The target is the YgiT-type zinc finger domain protein from the Terrabacteria group.

Target sequence: MVSKCYLCGGKTIKKLVTAENWWGDKLTLVEDVPAWVCEDCGEKYFDADVCQVLDAMRETPPVEKRTIRVPVYGFREAAGNI

Starting minibinder: QRLRLFKNREEVEAALLSLLLKFSSRVKNGTKSVLEFLEEVAGMSPEEAIEKLREFLEKNDVDEEKSEKIIRVFRRLIAQ

The predicted pose of the binder on its target:
């Protein structure tokens, strides 16, 4: 149980979140992950058993539920169009 | 007994795992290596444990700025 945020000292609440599961430059999203979330700064904390599941998914990705399209922009192209 | 190094083992586990997940794009051996690290240092003095933590973070390619944040949190969790 994580009752207090270790970065800002705020209160945490347990809820389900969508976790950003990074592996190098590859991102996957994992829905409905139980986490302790700081009400003040939004930092998320995961219990060890949850982290073990996320580890396994990064190393051996399961069959995806669905995919989403995420636009990727270049800063230099946008800055050149000013 | 060195139970006093970790007043709440589960909180230390969650804090360290969550901060490493945030600050390292990849931790070799993942959650298992962190849990093994915590078991290794459980019988050490606070200063020995912090020294071992610095070595662990360096081995996992956590940069110095982020390493100091993690060490600061760890020190708070084992203080008292």
């Amino acid at each position: 149980m994580v009752s207090k945020c270790y970065l800002c000292g705020g209160k945490t609440i347990k809820k389900l979140v969508t976790a950003e599961n990074w592996w190098g430059d590859k991102l996957t999203l994992v829905e409905d992950v139980p986490a302790w979330v700081c009400e003040d700064c939004g930092e998320k904390y995961f219990d060890a058993d949850v982290c073990q599941v996320l580890d396994a998914m990064r190393e051996t990705p399961p069959v995806e539920k669905r995919t989403i399209r995420v636009p990727v922009y270049g800063f230099r192209e946008a800055a050149g169009n000013i | 007994q060195r139970l006093r190094l970790f007043k709440n083992r589960e909180e230390v586990e969650a804090a360290l795992l969550s901060l490493l997940l945030k600050f390292s794009s990849r931790v070799k051996n993942g959650t298992k290596s962190v849990l093994e690290f915590l078991e290794e240092v459980a019988g050490m003095s606070p200063e020995e444990a912090i020294e071992k933590l610095r070595e662990f973070l360096e081995k996992n390619d956590v940069d110095e700025e982020k390493s100091e944040k993690i060490i600061r949190v760890f020190r708070r969790l084992i203080a008292q």

All structures and binding outcomes here are computed by a model, not measured.

## Design 1: Lys22 and Leu77

Problem: The binder's Lys22, in helix 1, forms a salt bridge with the target's Glu43, and Leu77, in helix 4, rests on the target's Tyr6. Do valine in place of Lys22 and phenylalanine in place of Leu77 loosen the binder's hold?

Solution: Yes, the predicted hold is reduced, and the model cannot place the binder reliably. Valine cannot pair with a charge and phenylalanine may crowd Tyr6, so either could be responsible.

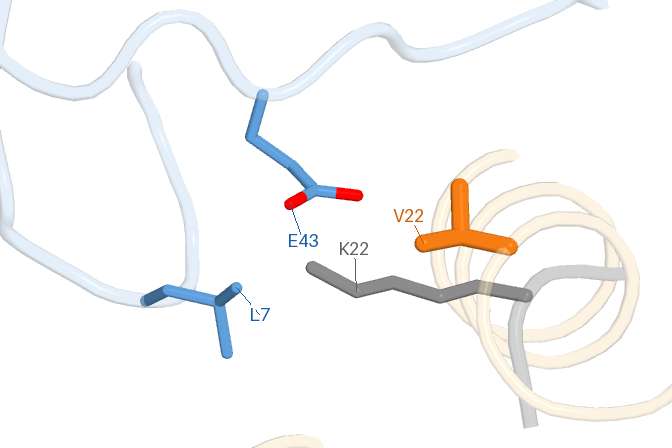
Valine (orange) in place of Lys22 (gray), with the target's Leu7 and Glu43 (blue). Each close-up shows one of several predicted models, with close polar atoms joined by dashes; the text counts only contacts that most of the models share.

## Design 2: Glu11 and Lys22

Problem: Glu11, in helix 1, touches and hydrogen-bonds to the target's Tyr6. What would you expect from methionine in place of Glu11 and alanine in place of the salt-bridging Lys22?

Solution: Probably weaker binding, the model predicts, with no trustworthy bound arrangement. Losing two polar anchors at once is a plausible cause.

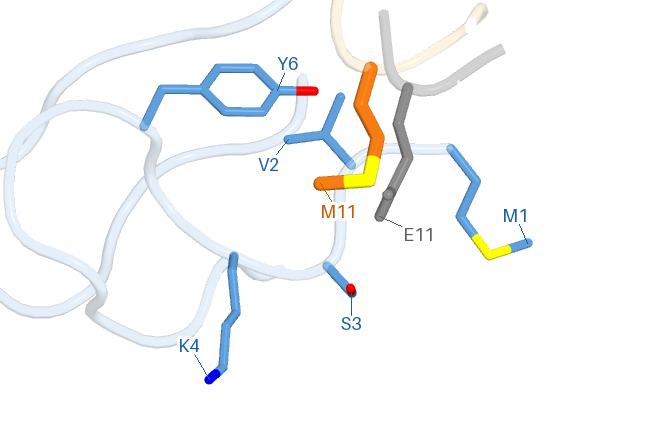
Methionine in place of Glu11, with the target's Met1 through Lys4 and Tyr6.

## Design 3: Ala14 and Lys22

Problem: Ala14, in helix 1, only grazes the target's Val2 and Tyr45 through Asp47. Would proline in place of Ala14 and histidine in place of Lys22, the partner of the target's Glu43, help or hurt?

Solution: Hurt, by prediction, and the binder's position becomes uncertain. Proline may disrupt the helix, while the shorter, mostly neutral histidine imitates lysine poorly.

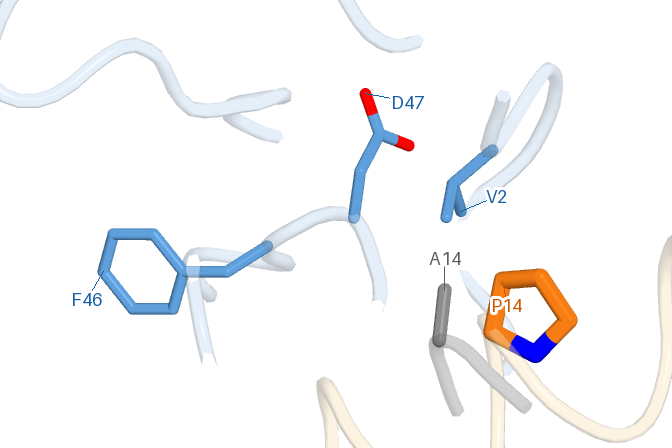
Proline in place of Ala14, with the target's Val2, Phe46 and Asp47.

## Design 4: Glu11 and Arg26

Problem: Glu11 bonds to the target's Tyr6, while Arg26, in a loop, brushes the target's Trp23. Would arginine in place of Glu11 and valine in place of Arg26 raise or lower binding?

Solution: Most likely lower it, and no dependable complex is predicted. Arginine donates hydrogen bonds where glutamate accepts them, which may matter, though the swaps cannot be separated.

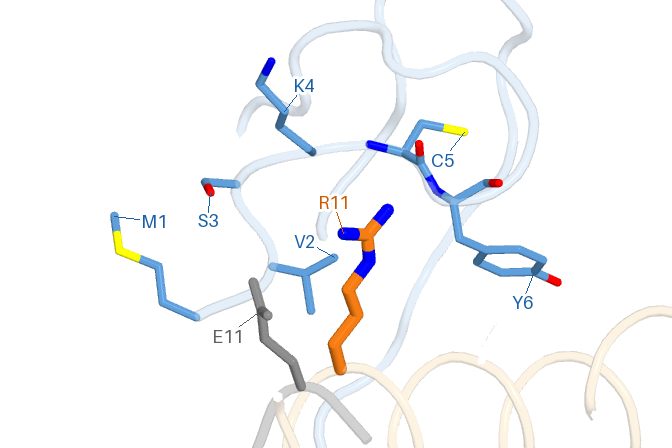
Arginine in place of Glu11, with the target's Met1 through Tyr6.

## Design 5: Leu19 and Leu77

Problem: Leu19, in helix 1, lies against the target's Leu7, and Leu77 against its Tyr6. Do phenylalanine in place of Leu19 and threonine in place of Leu77 weaken the hold?

Solution: Yes, the modelled hold weakens, and the docking is unclear. Added bulk at 19 or polarity at 77 could spoil this hydrophobic patch.

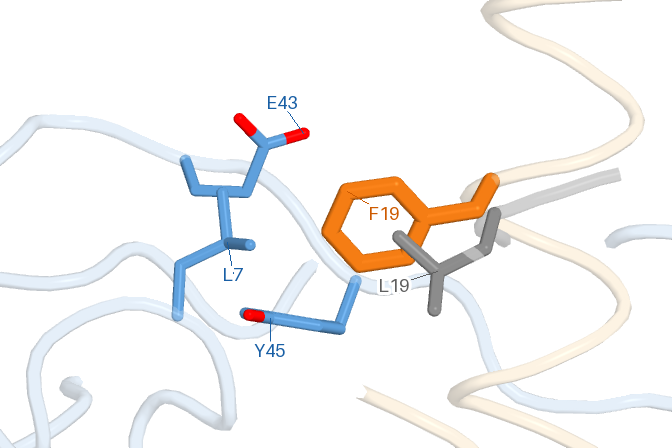
Phenylalanine in place of Leu19, with the target's Leu7, Glu43 and Tyr45.

## Design 6: Val73

Problem: Val73, in helix 4, packs against the target's Tyr6. What would you expect alanine in place of Val73 to do to binding?

Solution: Strengthen it greatly, the model predicts. Alanine still touches Tyr6, and the binder's Glu11 gains contact with the target's Val2 and hydrogen bonds to its Ser3, both side chain and backbone. The smaller, helix-friendly residue probably lets the surfaces settle closer. This becomes the working design.

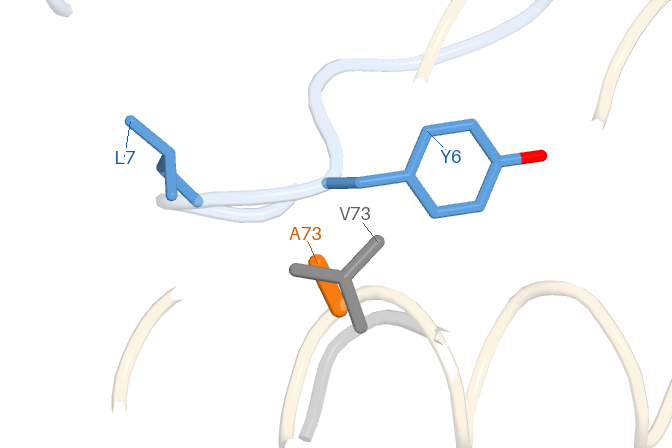
Alanine in place of Val73, with the target's Tyr6 and Leu7.

## Design 7: Ala14 and Asn29

Problem: Ala14 now rests on the target's Asp47, and the loop residue Asn29 skims its Asp55. Would serine in place of Ala14 and glycine in place of Asn29 help or hurt?

Solution: Help, according to the prediction. Ser14 keeps the Asp47 contact and hydrogen-bonds to the backbone of the target's Ala48, while Gly29 makes no lasting contact. The binder's Leu21 gains packing, and its Thr31 trades hydrogen bonds for packing. The new hydroxyl or a more flexible loop could explain the gain. Both swaps join the working design.

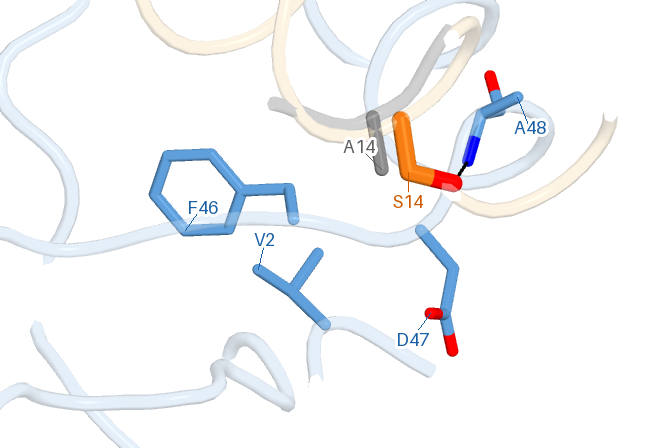
Serine in place of Ala14, with the target's Val2, Phe46, Asp47 and Ala48.

## Design 8: Lys22 and Arg26

Problem: Lys22 pairs with the target's Glu43, and Arg26 now leans on its Trp23. Would proline in place of Lys22 and lysine in place of Arg26 raise or lower binding?

Solution: Lower it sharply, by prediction. Neither new residue keeps steady contact with the target. The lost salt bridge, the lost Trp23 contact and proline's strain on helix 1 may all contribute.

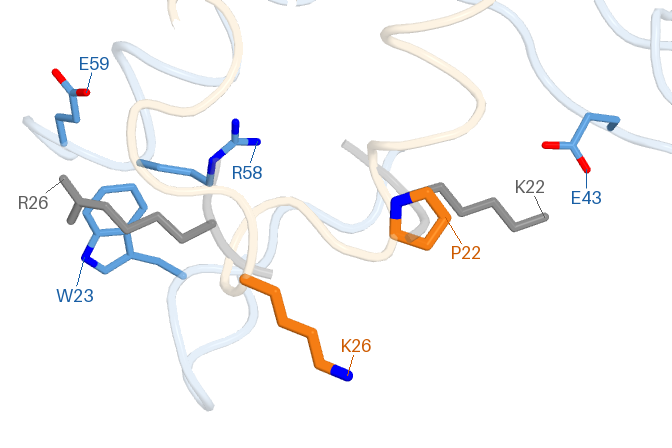
Proline in place of Lys22 and lysine in place of Arg26, with the target's Trp23, Glu43, Arg58 and Glu59.

## Design 9: Glu11 and Arg26

Problem: Glu11 hydrogen-bonds to the target's Ser3 and Tyr6, and Arg26 touches its Trp23. Do tyrosine in place of Glu11 and valine in place of Arg26 reduce the hold?

Solution: Yes, the predicted hold drops steeply. Tyr11 touches the target's Val2 and bonds to its Lys4 backbone but abandons Ser3 and Tyr6. Val26 packs on the target's Trp23 and Arg58. Losing glutamate's network seems the likelier cause, though neither swap is tested alone.

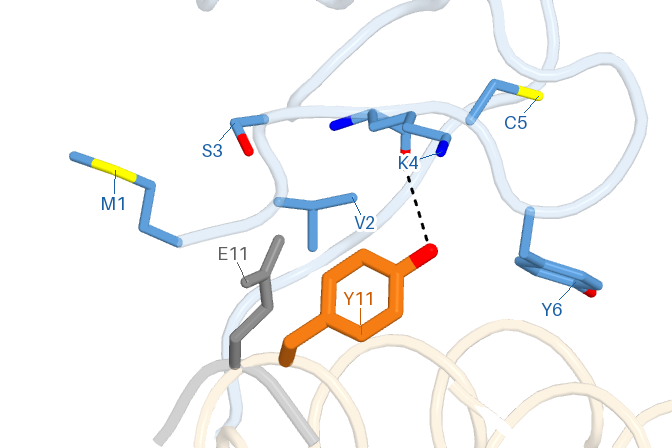
Tyrosine in place of Glu11, with the target's Met1 through Tyr6.

## Design 10: Leu77 and Gln80

Problem: Leu77 and the terminal Gln80 both touch the target's Tyr6, Gln80 also through a hydrogen bond. What would you expect from valine in place of Leu77 and arginine in place of Gln80?

Solution: Much weaker binding is predicted. Yet both keep their Tyr6 contacts, and Arg80 adds a hydrogen bond to the target's Ser3, so the contacts do not explain the drop.

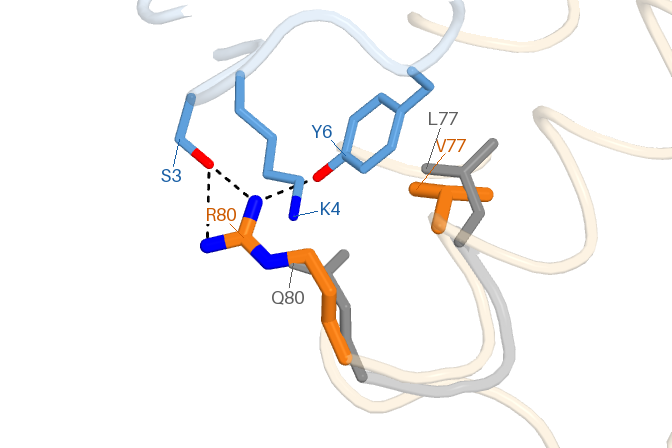
Arginine in place of Gln80 and valine in place of Leu77, with the target's Ser3, Lys4 and Tyr6.

## Design 11: Ala15 and Gly30

Problem: Ala15, in helix 1, sits against the target's Tyr6 and Tyr45, and Gly30, in helix 2, hardly reaches its Asp55. Would valine in place of Ala15 and valine in place of Gly30 help or hurt?

Solution: Help, in the model. Val15 also reaches the target's Val2, and the Val30 backbone bonds to Asp55. The binder's Leu21 and Ser25 gain contacts, though some packing is lost elsewhere. Fuller hydrophobic packing or a firmer helix start may be the reason. Both swaps enter the working design.

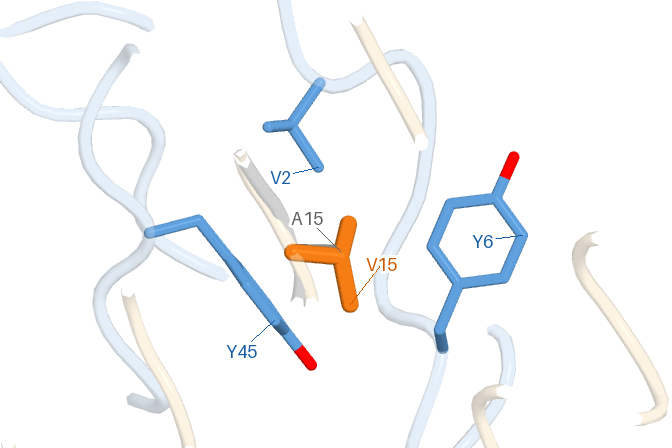
Valine in place of Ala15, with the target's Val2, Tyr6 and Tyr45.

## Design 12: Ser67

Problem: Ser67, in helix 4, has no regular target contact. Would alanine in place of Ser67 raise or lower binding?

Solution: Neither; predicted binding is about unchanged, probably because alanine also stays clear of the target. A few contacts elsewhere lapse, including the salt bridge from the binder's Arg26 to the target's Asp25. The working design stands.

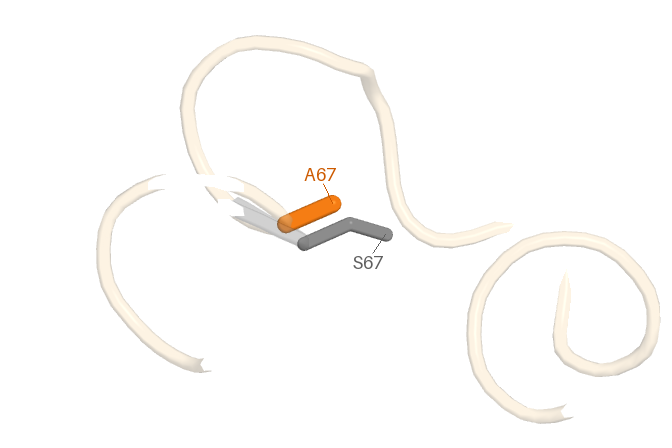
Alanine in place of Ser67, with no target residue near enough to draw.

## Design 13: Val27 and Leu77

Problem: The loop residue Val27 grazes the target's Trp23 and Arg58, and Leu77 rests on its Tyr6. Do isoleucine in place of Val27 and valine in place of Leu77 reduce the hold?

Solution: No, the predicted hold is essentially unaffected, and neither swap is kept. These similar hydrophobic residues touch the same partners. Tolerance of Val77 here casts suspicion on Arg80 in design 10, although the surrounding sequence differs.

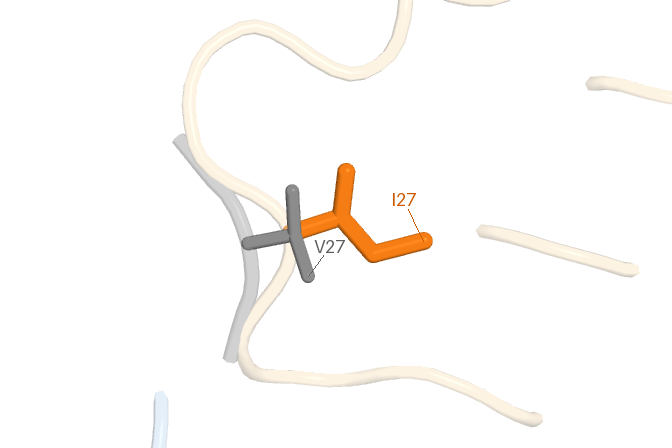
Isoleucine in place of Val27, with no target residue near enough to draw.

## Design 14: Glu13

Problem: Glu13, in helix 1, only brushes the target's Ala48. What would you expect histidine in place of Glu13 to do?

Solution: Probably weaken binding, the model says. His13 packs on Ala48, while the binder's Arg26 loses its salt bridge. That bridge also lapses harmlessly in design 12, so the cause is unclear.

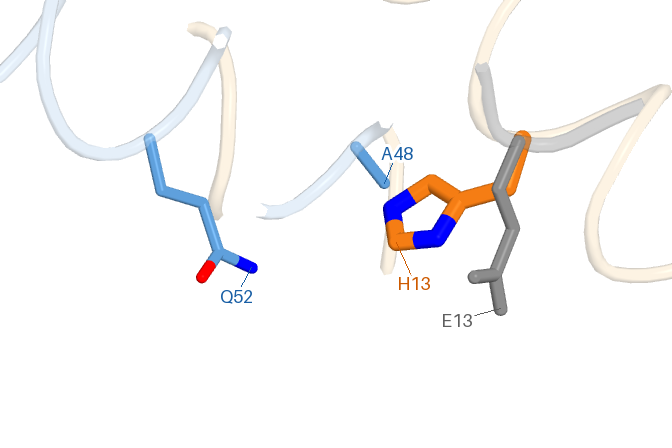
Histidine in place of Glu13, with the target's Ala48 and Gln52.

## Design 15: Pro46

Problem: The binder's Pro46, in helix 3, makes no lasting target contact. Would arginine in place of Pro46 help or hurt?

Solution: Neither, really, by prediction. Arginine also stays off the interface, which likely explains the result, and the Arg26 salt bridge again lapses without evident cost. The swap is not kept.

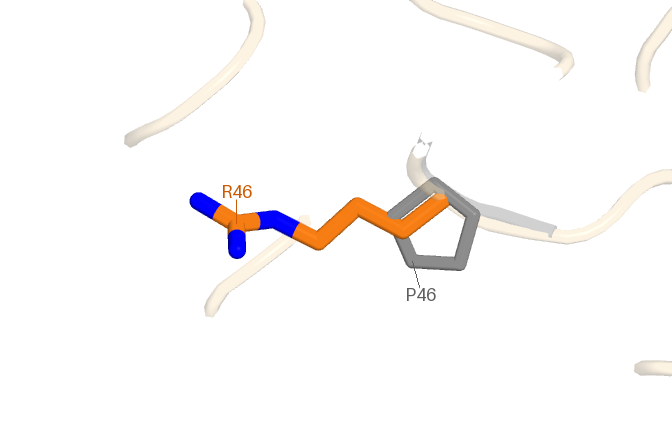
Arginine in place of Pro46, with no target residue near enough to draw.

## Design 16: Leu21

Problem: Leu21, in helix 1, nestles against the target's Cys51, Leu54, Asp55 and Arg58, and its backbone bonds to Arg58. Would tryptophan in place of Leu21 raise or lower binding?

Solution: Most likely lower it, the model predicts. Tryptophan reaches the target's Asn21 and Phe46 and keeps the Arg58 bond, but leaves Cys51. The large ring probably fits this hollow less well than leucine.

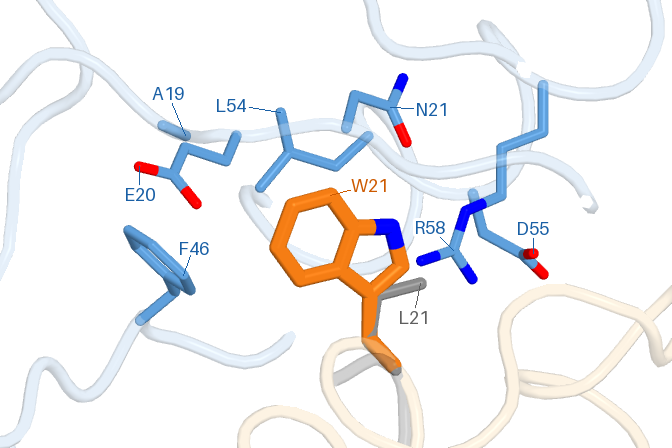
Tryptophan in place of Leu21, with the target's Ala19 through Asn21, Phe46, Leu54, Asp55 and Arg58.

## What the target wants

Design 11 is the best overall, carrying Ser14, Val15, Gly29, Val30 and Ala73. Its interface is modelled confidently, and its predicted binding is far better than the starting binder's.

Final sequence: QRLRLFKNREEVESVLLSLLLKFSSRVKGVTKSVLEFLEEVAGMSPEEAIEKLREFLEKNDVDEEKSEKIIRAFRRLIAQ

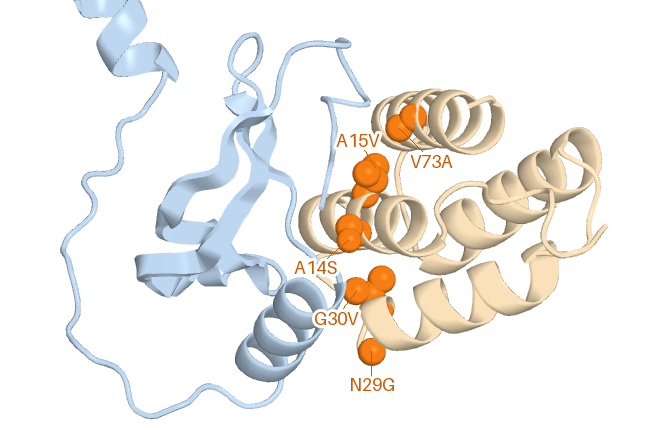
The final complex, with the target pale blue, the binder pale orange and the changed side chains as orange spheres.

The predictions favor surrounding the target's Tyr6 with the binder's Glu11, Val15, Ala73, Arg76, Leu77 and Gln80. The clearest gain comes from a small side chain at 73. Glutamate at 11 supplies hydrogen bonds, and an aliphatic residue suits 77.

Along helix 1, the predictions favor small polar Ser14 and Ser18 against the target's backbone, leucines at 17 and 21 against its helix, and positive Lys22 opposite its Glu43. Farther on, the binder's Val30 and Thr31 hydrogen-bond to the target's Asp55.

They disfavor tryptophan at 21 and histidine at 13. Paired swaps also suggest avoiding proline in helix 1, arginine at 80, and replacement of Glu11 or Lys22. The swaps tried away from the interface, at 46 and 67, make little predicted difference.